Student: The target is a bacterial DUF4143 domain-containing protein.

Target sequence: MFDLGVINALCRRLEAEPVRGTNLYGRLFERFIILEIYRLNRYSEKDWPMFYWRTSQGAEVDIVLETRREILGVEIKSKGQIRPSDLRGLYSFLGDYKGSRGICITTSDRPYEVNGIECLPWQEFFQKFFP

Starting minibinder: ELRAIIEWLRETAEIIKNSKHGKKPKKDHKALKPPFNSKDFLADLLLIFVAIIAINNDDDNIEEKVEEAEKIAENDDPETIKDIFEKLLEKFEQ

Computed backbone of the complex, before any changes:
């Protein structure tokens, strides 16, 4: 079914290659996570509407999921150490949508929080929301 | 390992082909942008596949191949992108 190790190996190989002046690893990681969320959302028949969010002032959130219980703002980062500056889009989103929940998908080994935002390893995100 | 990635690509492409996209949000918010449509998903799938092929072939120019795929995805219609993806799958498996 889903093979998390395969994609992790792909992303590590891309990062090790000499990639001139681009953040190719980060771009492919983000695209993969979005595609996998879409795939599992359809496969599980949850069919939560999926959007991205962008204000006129440039605040962005990679994915917004309208679940039955809550609206999730999901940011995707191809690194393990998340700083508050990485989450400015999520903070803006949470301010606009009372009752929403913010999650940052990371490559860390363990979950943690940054100023109230739950930072989850990508494997745990999928296990939690698409068991 | 490589086989598992190819199967993931096939399954994802099939799901995209059989799905309807463009559902409006339940709440009408100005900042919410339309969801990804099937072209956006197919384009992303093509980019990932091209990167996988380049890595598998030990190509020195992975970035250039991904950039070429991005131009195709931006300039061609969804059916053309789908045809390219399927032809690459068939050729790769030979």
């Amino acid at each position: 079914m889903f093979d998390l190790g395969v994609i992790n190996a792909l992303c590590r190989r891309l990062e090790a290659e000499p990639v001139r002046g681009t953040n190719l690893y980060g771009r492919l990681f983000e695209r993969f996570i979005i595609l996998e969320i879409y795939r599992l959302n359809r496969y599980s028949e949850k069919d939560w509407p999926m959007f991205y969010w962008r204000t006129s002032q440039g605040a962005e959130v990679d994915i917004v999921l309208e679940t039955r219980r809550e609206i999730l703002g999901v940011e995707i980062k191809s690194k393990g150490q998340i700083r508050p500056s990485d989450l400015r889009g999520l903070y803006s989103f949470l301010g606009d949508y009372k009752g929403s929940r913010g999650i940052c998908i990371t490559t860390s080994d363990r979950p943690y929080e940054v100023n109230g935002i739950e930072c989850l390893p990508w494997q745990e995100f999928f296990q939690k929301f698409f068991p | 390992e490589l086989r598992a990635i190819i199967e993931w690509l096939r399954e994802t492409a099939e799901i995209i082909k059989n799905s309807k996209h463009g559902k409006k949000p339940k709440k009408d918010h100005k900042a919410l942008k339309p969801p990804f449509n099937s072209k956006d998903f197919l384009a992303d799938l093509l980019l990932i596949f091209v990167a996988i092929i380049a890595i598998n072939n030990d190509d020195d120019n992975i970035e250039e191949k991904v950039e070429e795929a991005e131009k195709i995805a931006e300039n061609d219609d969804p059916e053309t992108i789908k045809d390219i993806f399927e032809k690459l799958l068939e050729k790769f498996e030979q």

None of these binders has been made or tested; all structures and binding effects are predictions.

In the binder's second helix, D44 lies against target R31 and L35, forming a salt bridge with the arginine. How does D44->E compare with the starting design?

Tutor: It is predicted to underperform, so D44 stays. The mutant cannot be placed reliably on the target. Since the charge is preserved, the extra methylene may simply fit this spot poorly.

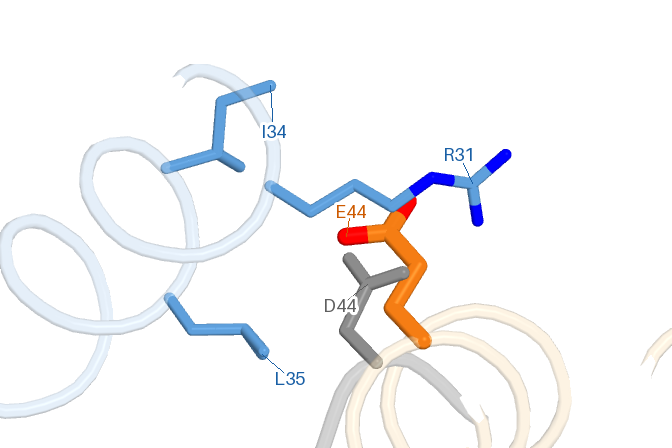
D44->E near target R31, I34 and L35, with the old side chain gray, the new one orange and target residues blue. In every panel, a dashed line is a polar contact in that particular model; the text goes by what most predictions agree on, which may be fewer bonds.

Student: Binder I15, in the first helix, rests on target R39 and R42. What does I15->L do to affinity?

Tutor: It raises predicted affinity, making this mutant the current lead. Leucine keeps both contacts, reaches target Y43 and makes backbone hydrogen bonds to Y38 and R42. Binder T12 also meets target R39, while binder S19 loses its hydrogen bond to Y38. Moving the side chain's branch outward may seat the helix better.

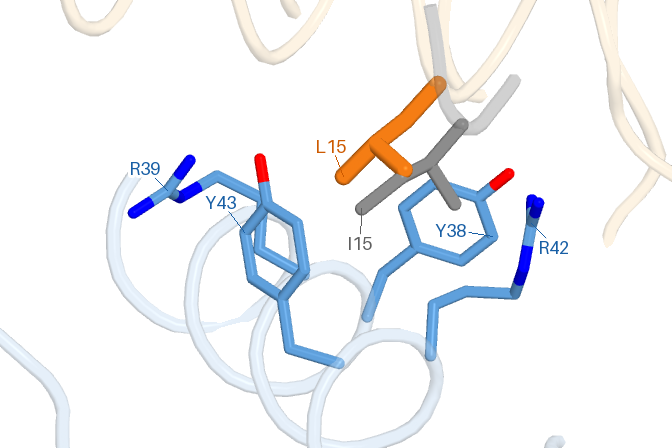
I15->L with target Y38, R39, R42 and Y43.

Student: Binder I48, in the second helix, contacts target R31 and F32. How would you characterise I48->L?

Tutor: Predicted binding is essentially unchanged, and I48 stays. Leucine keeps F32 and trades R31 for target L14, apparently an even exchange despite added contacts from the binder's first helix.

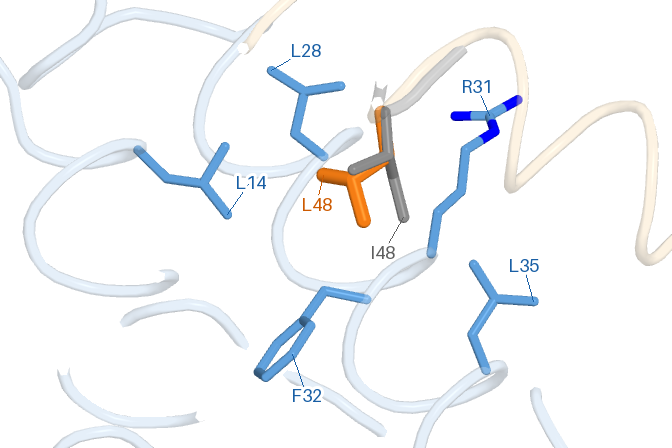
I48->L with target L14, L28, R31, F32 and L35.

Student: Binder loop residue F36 touches target I34, M50, F51 and Y52, and pairs with the M50 backbone. Should I expect F36->M to change binding?

Tutor: Expect a change for the better; this becomes the current lead. Methionine preserves those interactions and adds target I63, perhaps because a flexible chain reaches where a rigid ring cannot. Binder K23 also picks up target K46 and D47.

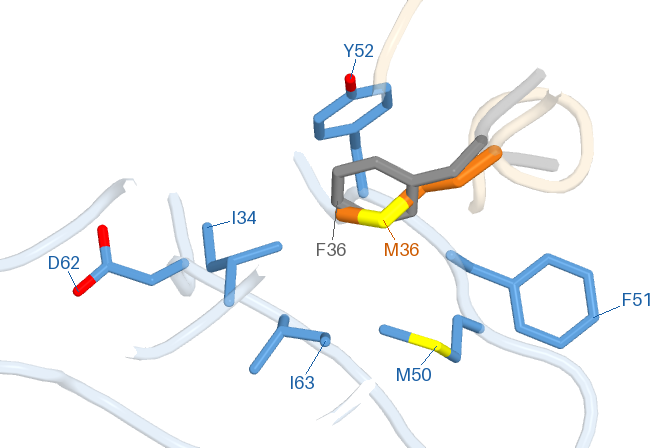
F36->M with target I34, M50, F51, Y52 and I63.

Student: Binder loop residue K30 only grazes target Y97. How does K30->M compare with the current lead?

Tutor: It is predicted to match it and is not kept. Methionine also just brushes Y97, probably too lightly for a hydrophobic side chain to help.

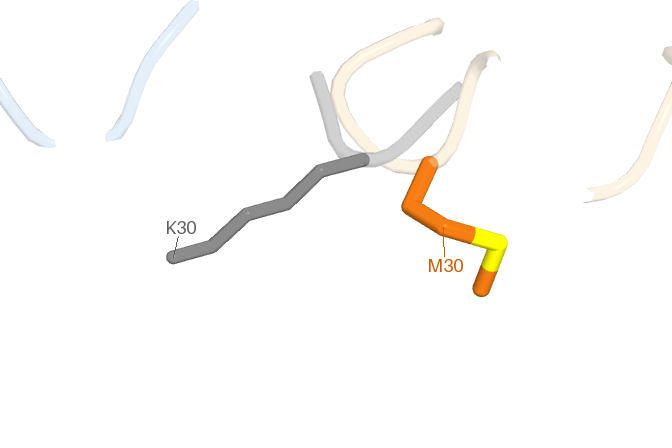
K30->M, with no target residue close enough to draw.

Student: Binder L47, in the second helix, leans on target R31. What does L47->M do to affinity?

Tutor: Predicted affinity holds steady, so the current lead stands. Methionine meets the same arginine, suggesting that either side chain can cover its hydrocarbon stem.

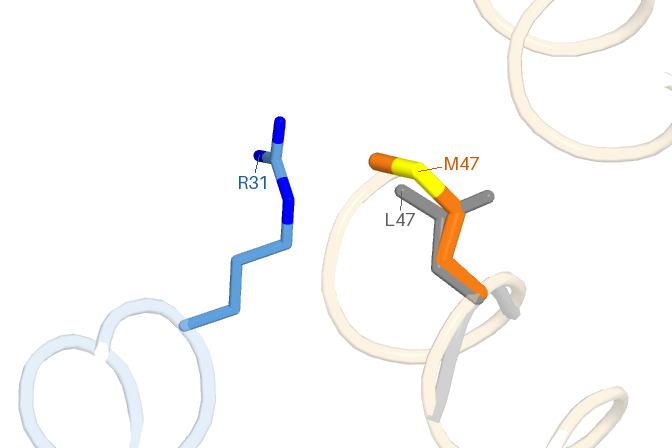
L47->M beside target R31.

Student: Back at binder D44, with its salt bridge to target R31 and contact with L35, what is the outcome of D44->Q?

Tutor: Impaired binding is predicted, and aspartate stays. Glutamine touches both residues but loses the salt bridge. Taken with the glutamate mutant, this suggests that the position needs both negative charge and a short side chain.

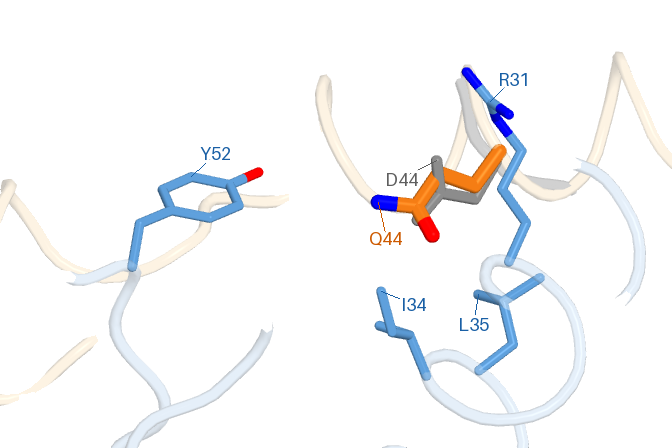
D44->Q with target R31, I34, L35 and Y52.

Student: Binder T12, in the first helix, sits against target R39 and hydrogen-bonds to it. Does T12->D leave binding intact or change it?

Tutor: Predicted binding becomes far worse, so the substitution is dropped. No dependable bound arrangement emerges. Although aspartate might seem a natural partner for arginine, partly burying its charge could cost more than the attraction repays.

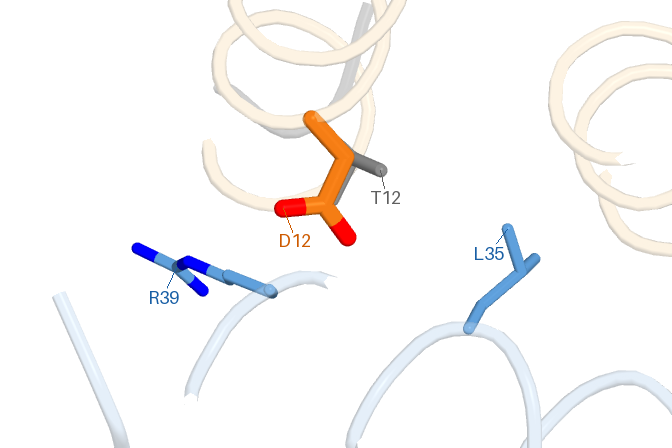
T12->D near target L35 and R39.

Student: How does T12->E, at that same contact with target R39, compare with the current lead?

Tutor: It is predicted to underperform badly, and T12 stays. Again, the complex is too uncertain to read contacts from. Extra reach offers no rescue, which suggests that a carboxylate is unwelcome here.

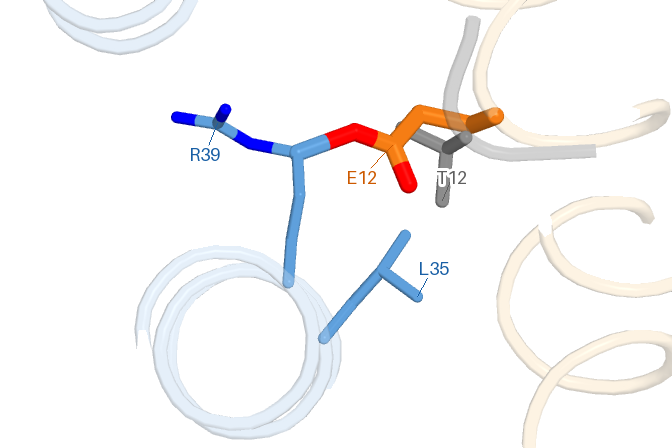
T12->E near target L35 and R39.

Student: Binder loop residue A31 touches target W53 and pairs with the R54 backbone, while L45 in the binder's second helix meets target L35. What do A31->E and L45->M together do to affinity?

Tutor: They lower predicted affinity, so neither is kept. Glutamate retains alanine's interactions and adds packing against target R54 and T55, and methionine still meets L35. Binder L15 and K23 lose contacts, but these shifts give no clear explanation, and neither substitution can be blamed alone.

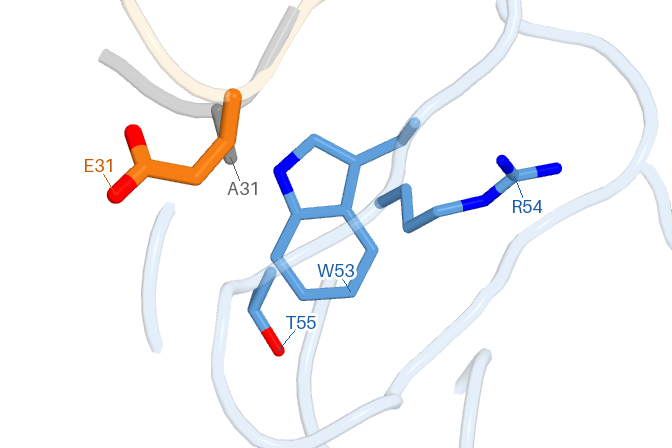
A31->E with target W53, R54 and T55.

Student: Binder T12 hydrogen-bonds to target R39, and D40 in the binder's second helix touches target Y52. How would you characterise T12->V with D40->E?

Tutor: Modelled binding is about the same, and the current lead stands. Valine rests on R39 without the hydrogen bond, and glutamate makes no lasting target contact. Unless the two effects cancel, binder position 12 seems to need a compact, uncharged side chain more than a hydroxyl.

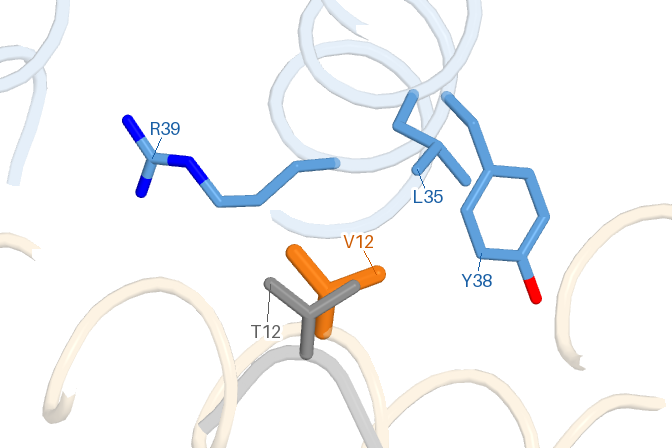
T12->V with target L35, Y38 and R39.

Student: P34, in the binder's strand, has only glancing contact with target F51 and Y52. Should I expect P34->R to change binding?

Tutor: Yes, the prediction improves, and this becomes the current lead. R34 lies against Y52 and forms a backbone-to-backbone hydrogen bond with it. Binder K33 gains target F51 and a salt bridge to E66, though binder K23 and K26 lose contacts. Proline lacks a backbone NH, so replacing it plausibly lets the strand pair in a better register.

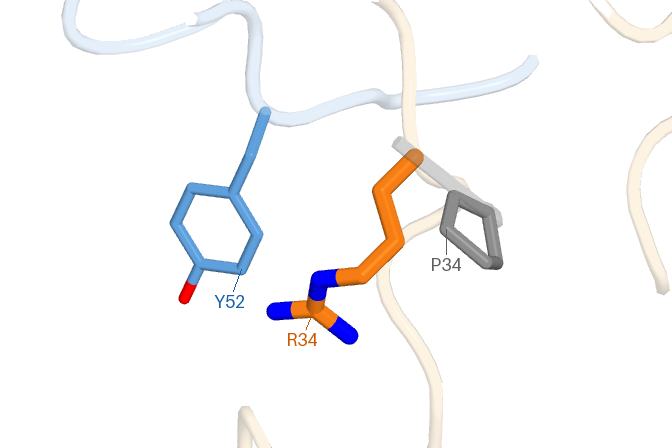
P34->R beside target Y52.

Student: Binder I16, in the first helix, rests on target Y38, while binder loop residue K30 now has no stable partner. How does I16->E with K30->L compare with the current lead?

Tutor: It is predicted to fall far short, and both are dropped. Glutamate scarcely reaches Y38, leucine finds no partner, and binder E70 loses a salt bridge to target R31. Losing hydrophobic cover on Y38 seems the likelier cause, though no mutant isolates it.

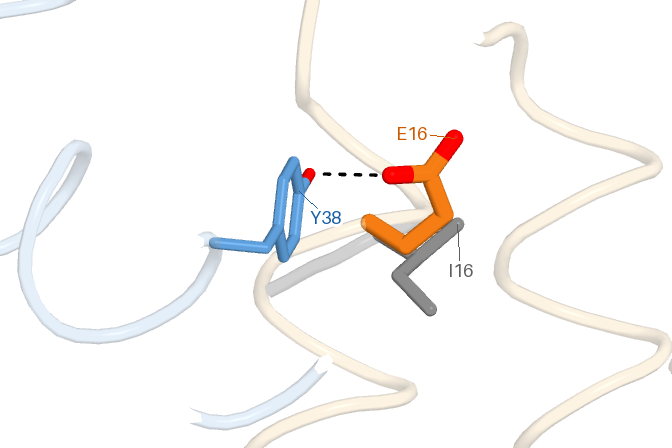
I16->E beside target Y38.

Student: Binder loop residue L32 now touches target T55 and pairs with the R54 backbone, and binder L47 still leans on target R31. What do L32->E and L47->I do to affinity?

Tutor: They raise predicted affinity, and both enter the current lead. Glutamate keeps the backbone bond and lies against target W53, R54 and T55, while isoleucine holds R31. The broader loop contact may help, as may an acid near R54, but the gain belongs to the pair.

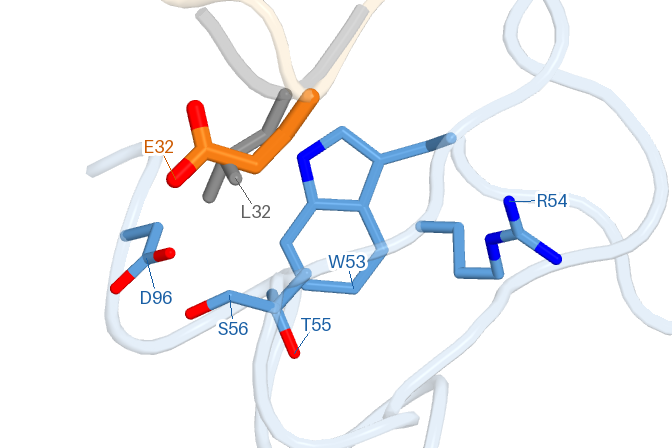
L32->E with target W53, R54, T55, S56 and D96.

Student: Binder strand residue R34 contacts target Y52 and bonds to its backbone. What is the outcome of R34->N?

Tutor: Essentially unchanged binding is predicted, so arginine stays. Asparagine makes the same interactions, supporting the idea that the earlier gain comes from removing proline rather than adding positive charge.

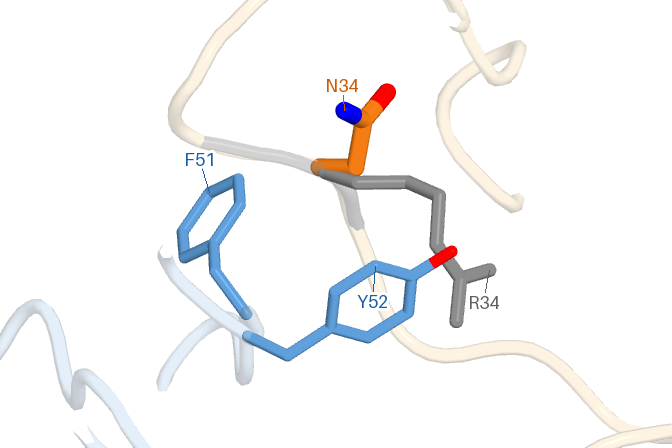
R34->N with target F51 and Y52.

Student: Binder strand residue K33 touches target F51 and forms a salt bridge with E66, and binder I48 contacts target R31 and F32. Should K33->F with I48->L leave binding intact or change it?

Tutor: Expect it to stay about the same; neither is kept. Phenylalanine nestles among target F51, W53, V64, F93 and Y97, and leucine adds target L28. However, K33's salt bridge disappears, and binder E32 loses its packing against R54 and T55, so gains and losses may cancel.

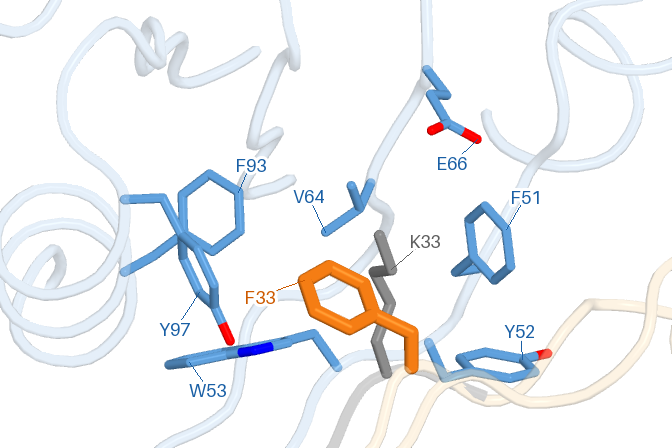
K33->F with target F51, W53, V64, E66, F93 and Y97.

Student: Which design is best overall?

Tutor: The one carrying I15->L, L32->E, P34->R, F36->M and L47->I. It is predicted to bind far better than the start, with a confidently modelled interface.

Final sequence: ELRAIIEWLRETAELIKNSKHGKKPKKDHKAEKRPMNSKDFLADLLIIFVAIIAINNDDDNIEEKVEEAEKIAENDDPETIKDIFEKLLEKFEQ

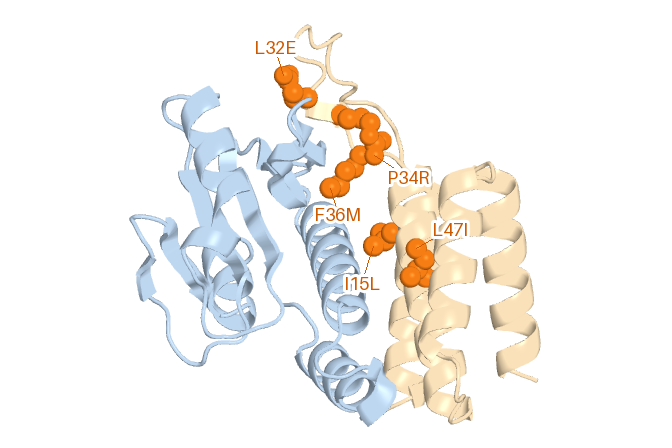
The final complex, with the target pale blue, the binder pale orange and side chains that differ from the start as orange spheres.

Student: What does this target want from a binder?

Tutor: Along target Y38, R39, R42 and Y43, the predictions favor leucine at binder position 15, a compact, uncharged residue at 12 and probably a hydrophobic one at 16. Around target R31, they favor aspartate at binder position 44, with some freedom among hydrophobic side chains at 47 and 48. Binder W8 and F41 also cover target L35, though no mutant probes them.

Along target M50 to R54, they favor backbone pairing, with an available NH at binder position 34 and methionine at 36. Glutamate at binder position 32 is favored in combination with isoleucine at 47.

They argue against acids at binder position 12 and probably 16, proline at 34, and glutamate or glutamine at 44. A nearby target arginine does not by itself justify an acid, and extra contacts do not always improve predicted binding.